A threonine on a strand of the lysozyme inhibitor from Paracoccus meets both a helix and a strand of the 70-residue minibinder examined here. The inhibitor is our target. Every structure and binding outcome below is computed, not measured.

Target sequence: MMRLACLILACAALAGPGQAQTTLTLPLGGATLAEVTYLCDRGALIEVDYLNAGDNRLALLPIEGEQRIFVNVLAASGARYVSGEYEWWSKGRSATLTNAMDPAASQSCIQTD

Starting binder: NRTRPLKPNSVVRVTMTVSQARQLLADTERNRASALIEVVRRRLEQGGPGKIRIQFANGSAVEWDVVADQ

A model of the two together, with the target as the first chain:
Amino acid sequence: MMRLACLILACAALAGPGQAQTTLTLPLGGATLAEVTYLCDRGALIEVDYLNAGDNRLALLPIEGEQRIFVNVLAASGARYVSGEYEWWSKGRSATLTNAMDPAASQSCIQTD
Amino acid sequence: NRTRPLKPNSVVRVTMTVSQARQLLADTERNRASALIEVVRRRLEQGGPGKIRIQFANGSAVEWDVVADQ
């Protein structure tokens, strides 16, 4: 009687250090995401992604064509986010993008959707 | 524009450079508490480029792809 060949699924060829990964597991049921589109003074349509996971509040938006991560900071009203010299401050359907190194380049934006 | 929970097993993917990750860390040092800060710092201490994954109980995740500066 022929022995059944054991199918050895050696799919674990993960011996290579391929891609370095750092993982954090949070005891949270998930995160929330809001995708909001704004029209800004200079005619740009930008999509801002607001990501919230517990106390971690981020805004993701393009600066000069590259996505940047802004972190929430304390504000008296609305929601204020910073990334280096940039500040994104939203309140209701309005927001401003400012650059502390170039205050004259500020933009006013309005939610379009 | 309503805030929505991430669907179970979905992944939000973001790309940033090592320099952007350092900036993120610096900006969040003013935030008193963020578990994300620790994972970004750990990624940078381990050489920079690579993936950061935040895994949630419902199977969803947020994943950053940290890439070398150009």

Each candidate edits the current lead, initially this starting binder, and is ranked against it. Residues belong to the binder unless marked as the target's.

## Candidate 1: Asn31Gly/Gln55Glu

Asn31, in helix 1, hydrogen-bonds to the backbone of target Asn72. Gln55, in strand 2, pairs with the backbone of target Leu24 and Leu26 and touches target Thr25. How does binding shift, if at all, with Asn31Gly/Gln55Glu?

Prediction: It shifts upward, and both edits carry forward. Glu55 keeps the pairing, touches target Thr23 and hydrogen-bonds to target Thr25, while Gly31 makes little contact. A carboxylate plausibly suits these hydroxyl-bearing neighbours, but either edit could be responsible.

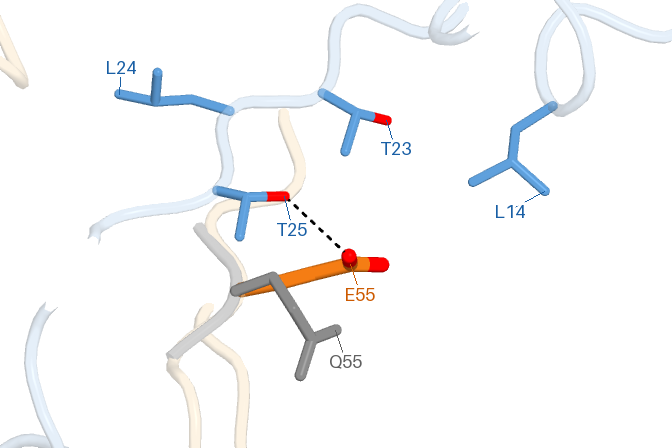
Gln55Glu, with the old side chain gray, the new one orange, and target residues including Thr23, Leu24 and Thr25 blue. Each close-up shows one of several predicted models, with close polar atoms joined by dashes; the text counts only contacts that most of the models share.

## Candidate 2: Arg53Tyr/Trp64Arg

Arg53, in strand 2, pairs with target Thr22 and Leu24. Trp64, in strand 3, rests on target Leu58 and Ile69. Is Arg53Tyr/Trp64Arg beneficial, detrimental or neutral?

Prediction: Strongly detrimental, so the current lead stays. No reliable pose emerges, though placing a charge against hydrophobic residues is a plausible cause.

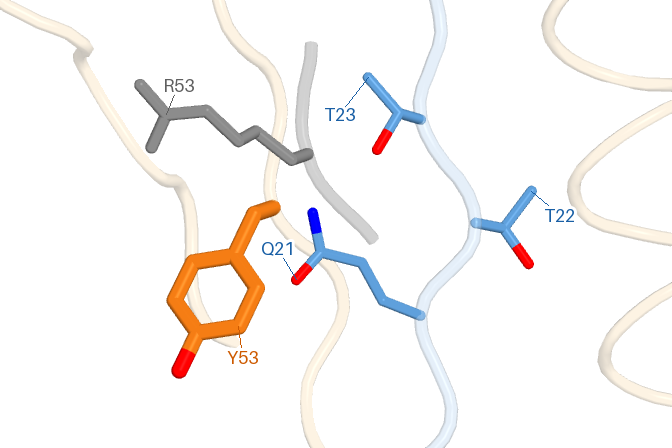
Arg53Tyr, laid onto the earlier pose, beside target Gln21, Thr22 and Thr23.

## Candidate 3: Val12Ala/Leu36Gly

Val12, in strand 1, grazes target Leu60, while Leu36, in helix 2, lies against target Asn56 and Leu58. Would we regret ordering Val12Ala/Leu36Gly?

Prediction: Probably, as computed binding gets far worse. The binder cannot be placed with confidence. Both edits remove hydrophobic surface, and glycine may also loosen the helix.

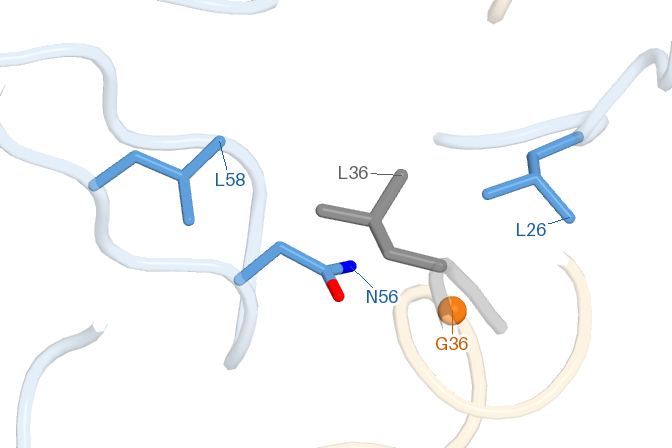
Leu36Gly beside target Leu26, Asn56 and Leu58.

## Candidate 4: Asp27Trp

Asp27, in helix 1, touches target Val71, Val82 and Ser83 and hydrogen-bonds to the backbone of target Gly84. Does Asp27Trp tend to improve or spoil binding?

Prediction: It tends to spoil it. Trp27 contacts only target Gly84, without the hydrogen bond, although Gln23 gains one to target Arg68. The indole is probably too large for the aspartate's niche.

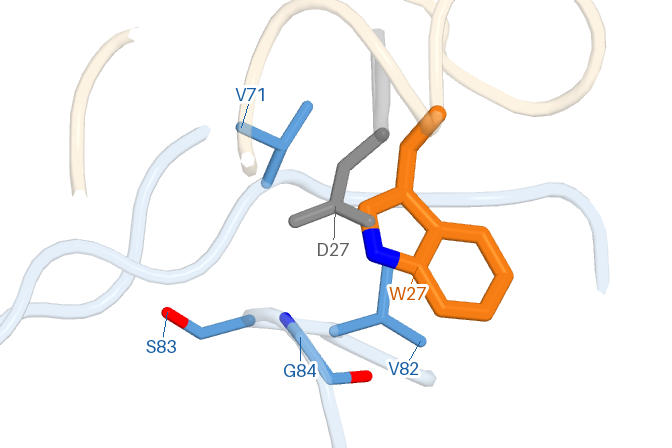
Asp27Trp beside target Val71, Val82, Ser83 and Gly84.

## Candidate 5: Arg32Gly/Ile54Phe

Loop residue Arg32 hydrogen-bonds to target Asn72 but sits near the like charge of target Arg57. Ile54, in strand 2, touches target Leu26. What is the likely effect of Arg32Gly/Ile54Phe?

Prediction: Likely a loss in binding. Phe54 reaches target Leu28 as well, while Gly32 makes no lasting contact. The lost hydrogen bond, a looser loop or crowding by the ring could each contribute.

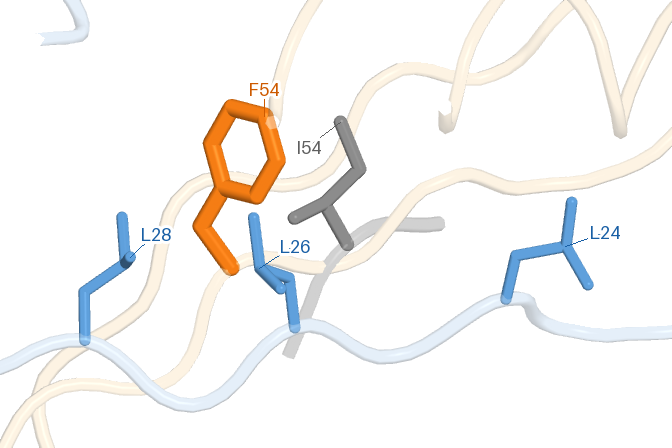
Ile54Phe beside target Leu24, Leu26 and Leu28.

## Candidate 6: Met16Tyr/Arg43Ala

Met16, in strand 1, brushes target Ile69, and Arg43, in helix 2, hydrogen-bonds to target Thr22, our opening threonine. Which way, if any, does Met16Tyr/Arg43Ala shift binding?

Prediction: Sharply downward. Tyr16 touches target Arg68 and bonds to the backbone of target Ile69, but Ala43 loses contact and Gln46 also gives up its bond to target Thr22. Those losses may outweigh the tyrosine's contacts.

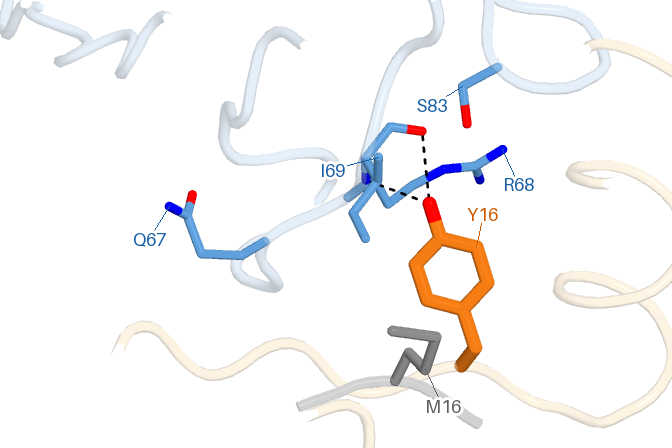
Met16Tyr beside target Gln67, Arg68, Ile69 and Ser83.

## Candidate 7: Gly31Ala/Arg43Ala

Gly31 skims target Asn72 and Val73, and Arg43 bonds to target Thr22. Which label fits Gly31Ala/Arg43Ala: beneficial, detrimental or neutral?

Prediction: Detrimental. Ala31 adds little contact, Ala43 again lets go, and Arg32 loses its bond to target Asn72. Two setbacks sharing Arg43Ala suggest that Arg43 matters, though neither isolates it.

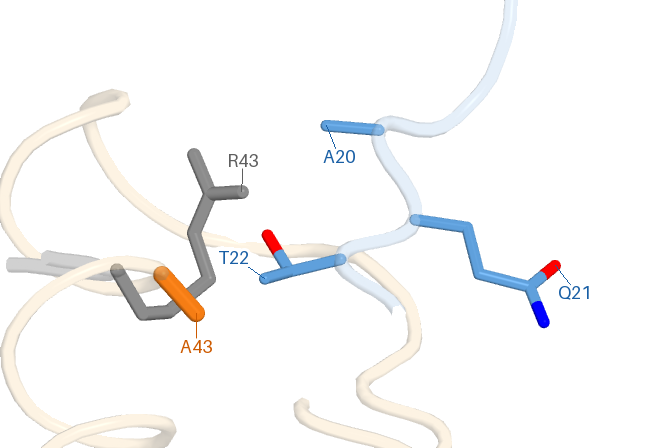
Arg43Ala beside target Ala20, Gln21 and Thr22.

## Candidate 8: Arg32Glu/Phe56Asn

Arg32 bonds to target Asn72 near target Arg57. Phe56, in strand 2, nestles among target Leu26, Gly30, Ala31 and Ala53. Is Arg32Glu/Phe56Asn an order we would regret?

Prediction: Probably, since expected binding is much weaker. There is no trustworthy pose to inspect. Glutamate should relieve the charge repulsion, which makes the missing aromatic ring the likelier suspect.

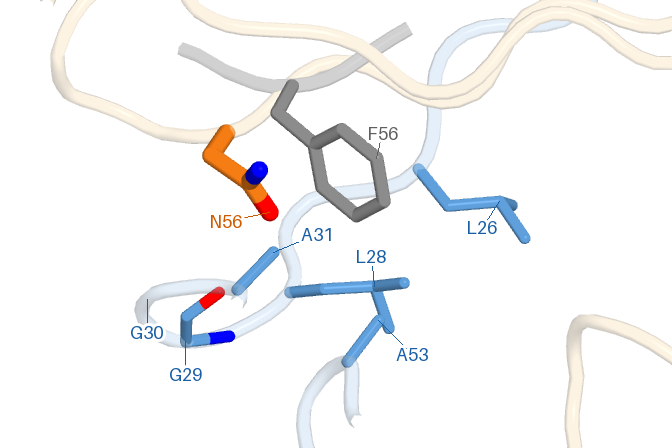
Phe56Asn among target residues including Leu26, Gly30, Ala31 and Ala53.

## Candidate 9: Asn1Ser/Thr28Ala

Asn1, at the amino terminus, has no stable target contact, and Thr28, in helix 1, only grazes target Val71. Does Asn1Ser/Thr28Ala improve or spoil binding?

Prediction: It improves it greatly, and both edits join the current lead. Ser1 touches target Val36, while Ala28 remains marginal. Elsewhere, Leu6 reaches target Leu51, Arg30 meets target Val73, the Ser34 backbone bonds to target Asp55, and Arg32 leaves target Arg57 and Asn72. The binder may settle differently, but the edited residues' own contacts hardly explain so large a gain.

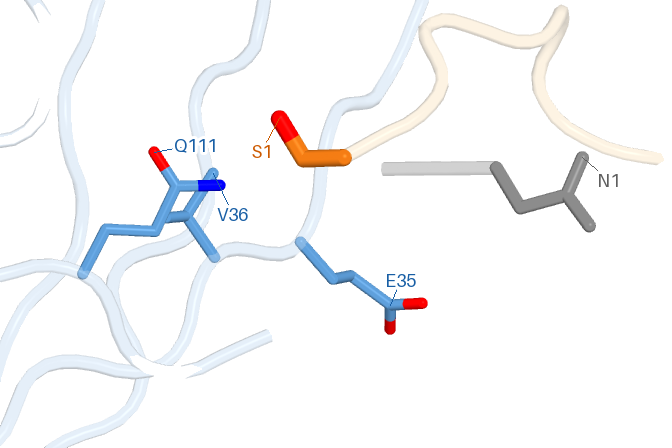
Asn1Ser, with the old binder laid onto the new pose, beside target Glu35, Val36 and Gln111.

## Candidate 10: Val62Phe

Val62, in strand 3, now scarcely reaches target Leu51. What should we expect from Val62Phe?

Prediction: Likely a gain in binding, and the edit carries forward. Phe62 lies against target Ala31 and Leu51, and Val12 also meets that leucine. The larger ring seems to fill hydrophobic space that valine leaves open.

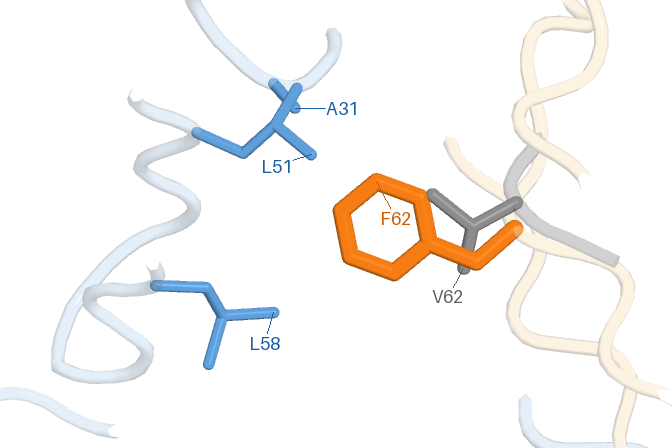
Val62Phe beside target Ala31, Leu51 and Leu58.

## Candidate 11: Arg42Lys

Arg42, in helix 2, leans on target Thr22. Does Arg42Lys shift binding, and if so, how?

Prediction: It doesn't shift appreciably, so the current lead keeps arginine. Lys42 makes the same contact, suggesting that either long, positive side chain serves.

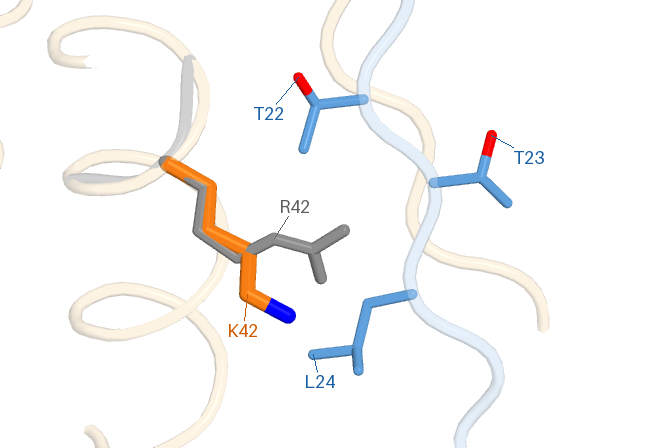
Arg42Lys beside target Thr22, Thr23 and Leu24.

## Candidate 12: Val39Pro/Lys51Ala

Val39, in helix 2, touches target Thr22 and Leu24. Lys51, in strand 2, pairs with target Ala20 and Thr22 and touches target Gln21. Is Val39Pro/Lys51Ala beneficial, detrimental or neutral?

Prediction: Severely detrimental. Ala51 preserves the lysine's contacts, whereas Pro39 loses target Thr22. Proline lacks the amide hydrogen a helix relies on, so distortion is a reasonable, unproven explanation.

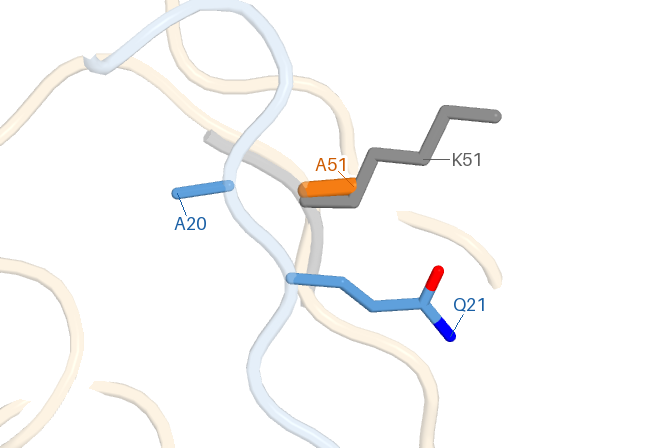
Lys51Ala beside target Ala20 and Gln21.

## Candidate 13: Arg53Asn/Ile54Val

Besides pairing through its backbone, Arg53 now lies along target Gln21 and Thr23. Ile54 touches target Leu26. Would ordering Arg53Asn/Ile54Val bring regret?

Prediction: Probably, for modelled binding falls steeply. Asn53 keeps the pairing but loses the other contacts, while Val54 touches target Leu24 and Leu26. Asparagine may be too short and a poorer strand former, though the valine could share the blame.

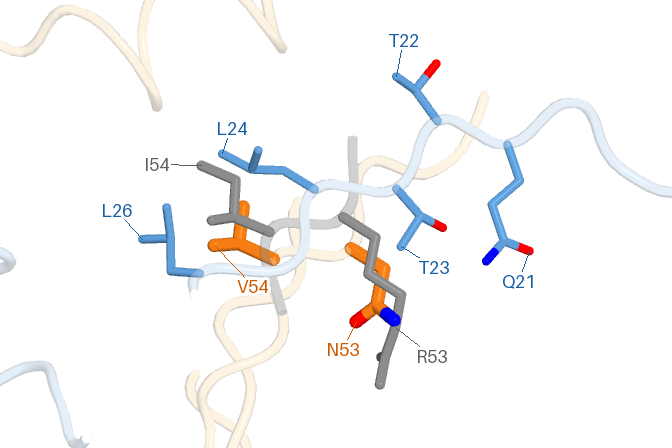
Arg53Asn/Ile54Val beside target Gln21, Thr22, Thr23, Leu24 and Leu26.

## Candidate 14: Leu36Trp

Leu36 sits against target Asn56 and Leu58, its backbone bonding to the asparagine. Does Leu36Trp tend to help or harm binding?

Prediction: It harms it badly. Trp36 touches the same residues, but the backbone bond goes, as do Ser34's bonds to target Asp55. The extra bulk probably displaces the start of helix 2.

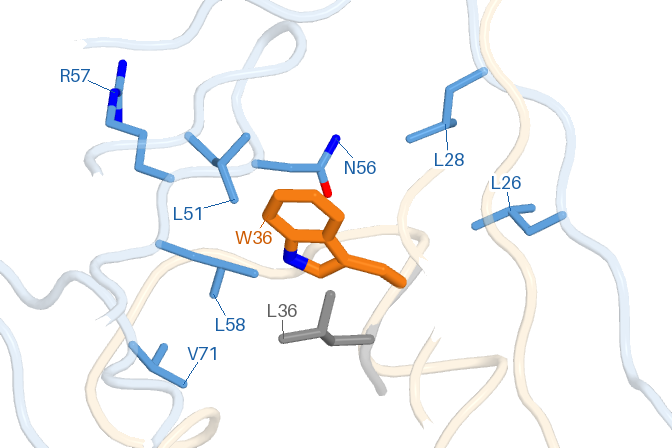
Leu36Trp among target residues including Leu26, Asn56, Leu58 and Val71.

## Candidate 15: Arg53Ile

Arg53 covers target Gln21 and Thr23 while pairing with the target strand. What is the likely effect of Arg53Ile alone?

Prediction: Likely a large loss in binding. Ile53 retains those contacts, so they do not explain it, although Ser34 loses its bonds to target Asp55 and Asn56. With the tyrosine and asparagine candidates also faring poorly, arginine's length or charge may matter.

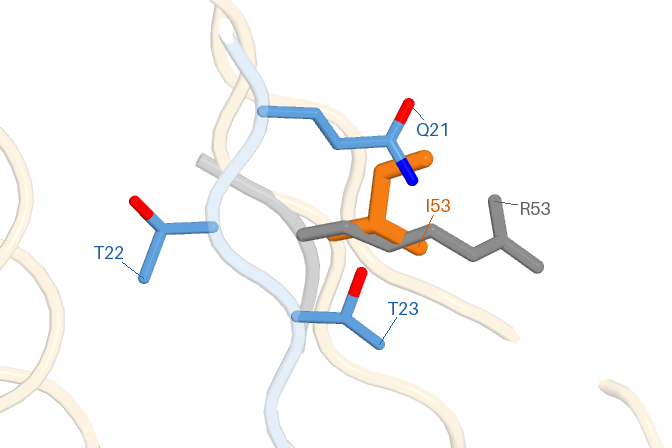
Arg53Ile beside target Gln21, Thr22 and Thr23.

## Candidate 16: Ser34Lys/Leu36Ser

Ser34 opens helix 2 with hydrogen bonds to target Asp55 and Asn56, and Leu36 contacts target Asn56 and Leu58. Where, if anywhere, does Ser34Lys/Leu36Ser move binding?

Prediction: Far downward. Lys34 merely brushes target Asp55, and Ser36 bonds to target Asn56 but abandons target Leu58. A new polar contact apparently cannot replace the lost bonds and hydrophobic fit.

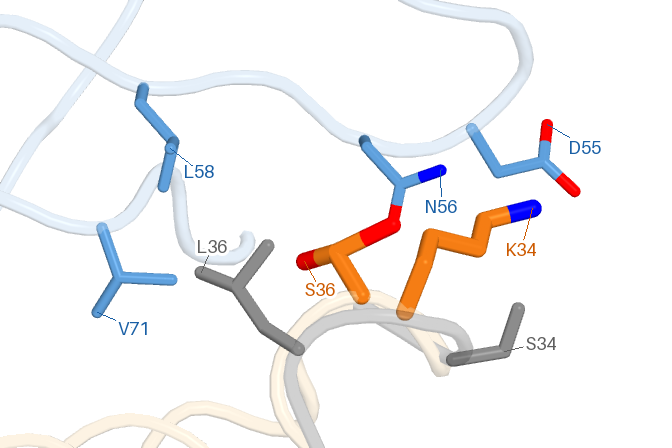
Ser34Lys/Leu36Ser beside target Asp55, Asn56, Leu58 and Val71.

## Candidate 17: Ala33Tyr/Trp64Met

Loop residue Ala33 touches target Asn56, and Trp64 spans target Leu58 and Ile69. Should we call Ala33Tyr/Trp64Met beneficial, detrimental or neutral?

Prediction: Highly detrimental. Tyr33 spreads over target Asp55, Asn56, Val71 and Asn72, but Met64 loses target Leu58. Both candidates lacking Trp64 fare badly, which hints at the ring's value without isolating it.

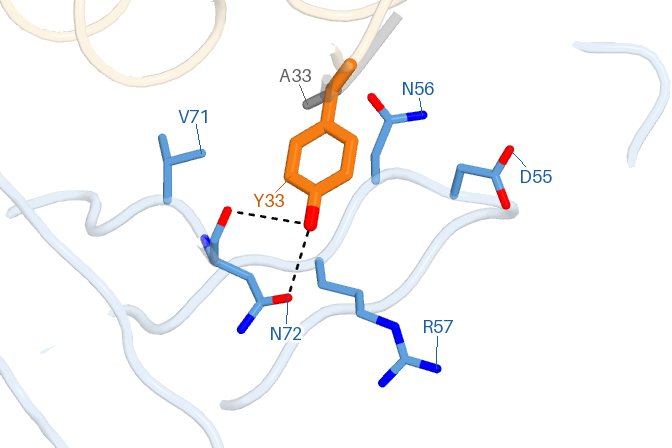
Ala33Tyr beside target Asp55, Asn56, Arg57, Val71 and Asn72.

## Candidate 18: Arg4Lys/Arg42Leu

Arg4, in the amino-terminal loop, pairs with the backbone of target Leu33 and forms a salt bridge with target Glu35. Arg42 touches target Thr22. Would we regret choosing Arg4Lys/Arg42Leu?

Prediction: Probably, because computed binding is far worse. Lys4 keeps the pairing but loses the salt bridge despite its charge, and Leu42 makes no steady contact. Shorter reach at either position could be the cause.

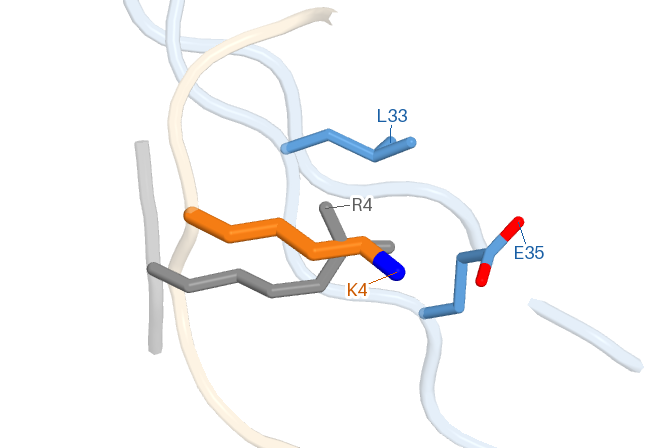
Arg4Lys beside target Leu33 and Glu35.

## What the target asks of a binder

The best design carries Asn1Ser/Thr28Ala/Asn31Gly/Gln55Glu/Val62Phe. It ranks far above the start, with a confidently predicted interface.

Final binder: SRTRPLKPNSVVRVTMTVSQARQLLADAERGRASALIEVVRRRLEQGGPGKIRIEFANGSAFEWDVVADQ

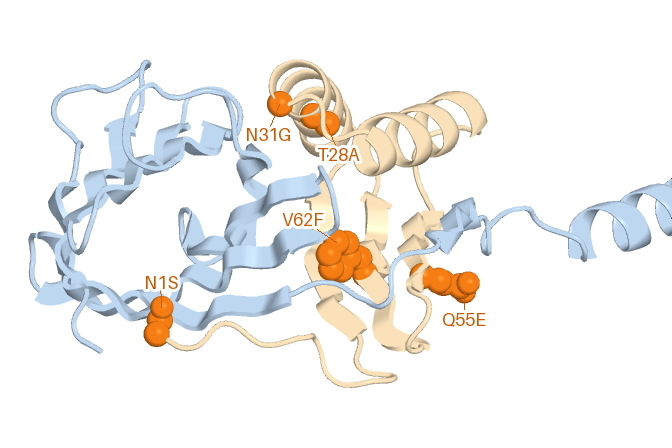
The whole final complex, with the target pale blue, the binder pale orange and side chains that differ from the start as orange spheres.

The predictions favor a binder strand, positions 51 to 55, paired with the target backbone from Ala20 to Leu26. They prefer arginine at 53 and accommodate glutamate at 55 beside the target's threonines. Around target Thr22, they accept arginine or lysine at 42 and appear to favor Val39 and Arg43.

On the hydrophobic surface, they favor phenylalanine over valine at 62 and a medium-sized leucine at 36. Small polar residues, Asp27 and probably Ser34, supply closely fitted hydrogen bonds. Support for aromatic Phe56 and Trp64, the Arg4 salt bridge, and small residues at 1, 28 and 31 comes only from paired edits.

The predictions disfavor tryptophan at 27 or 36 and, less certainly, proline within helix 2 and polar replacements on the hydrophobic face. Added contacts bring no assurance of better predicted binding when existing hydrogen bonds or packing are given up alongside them.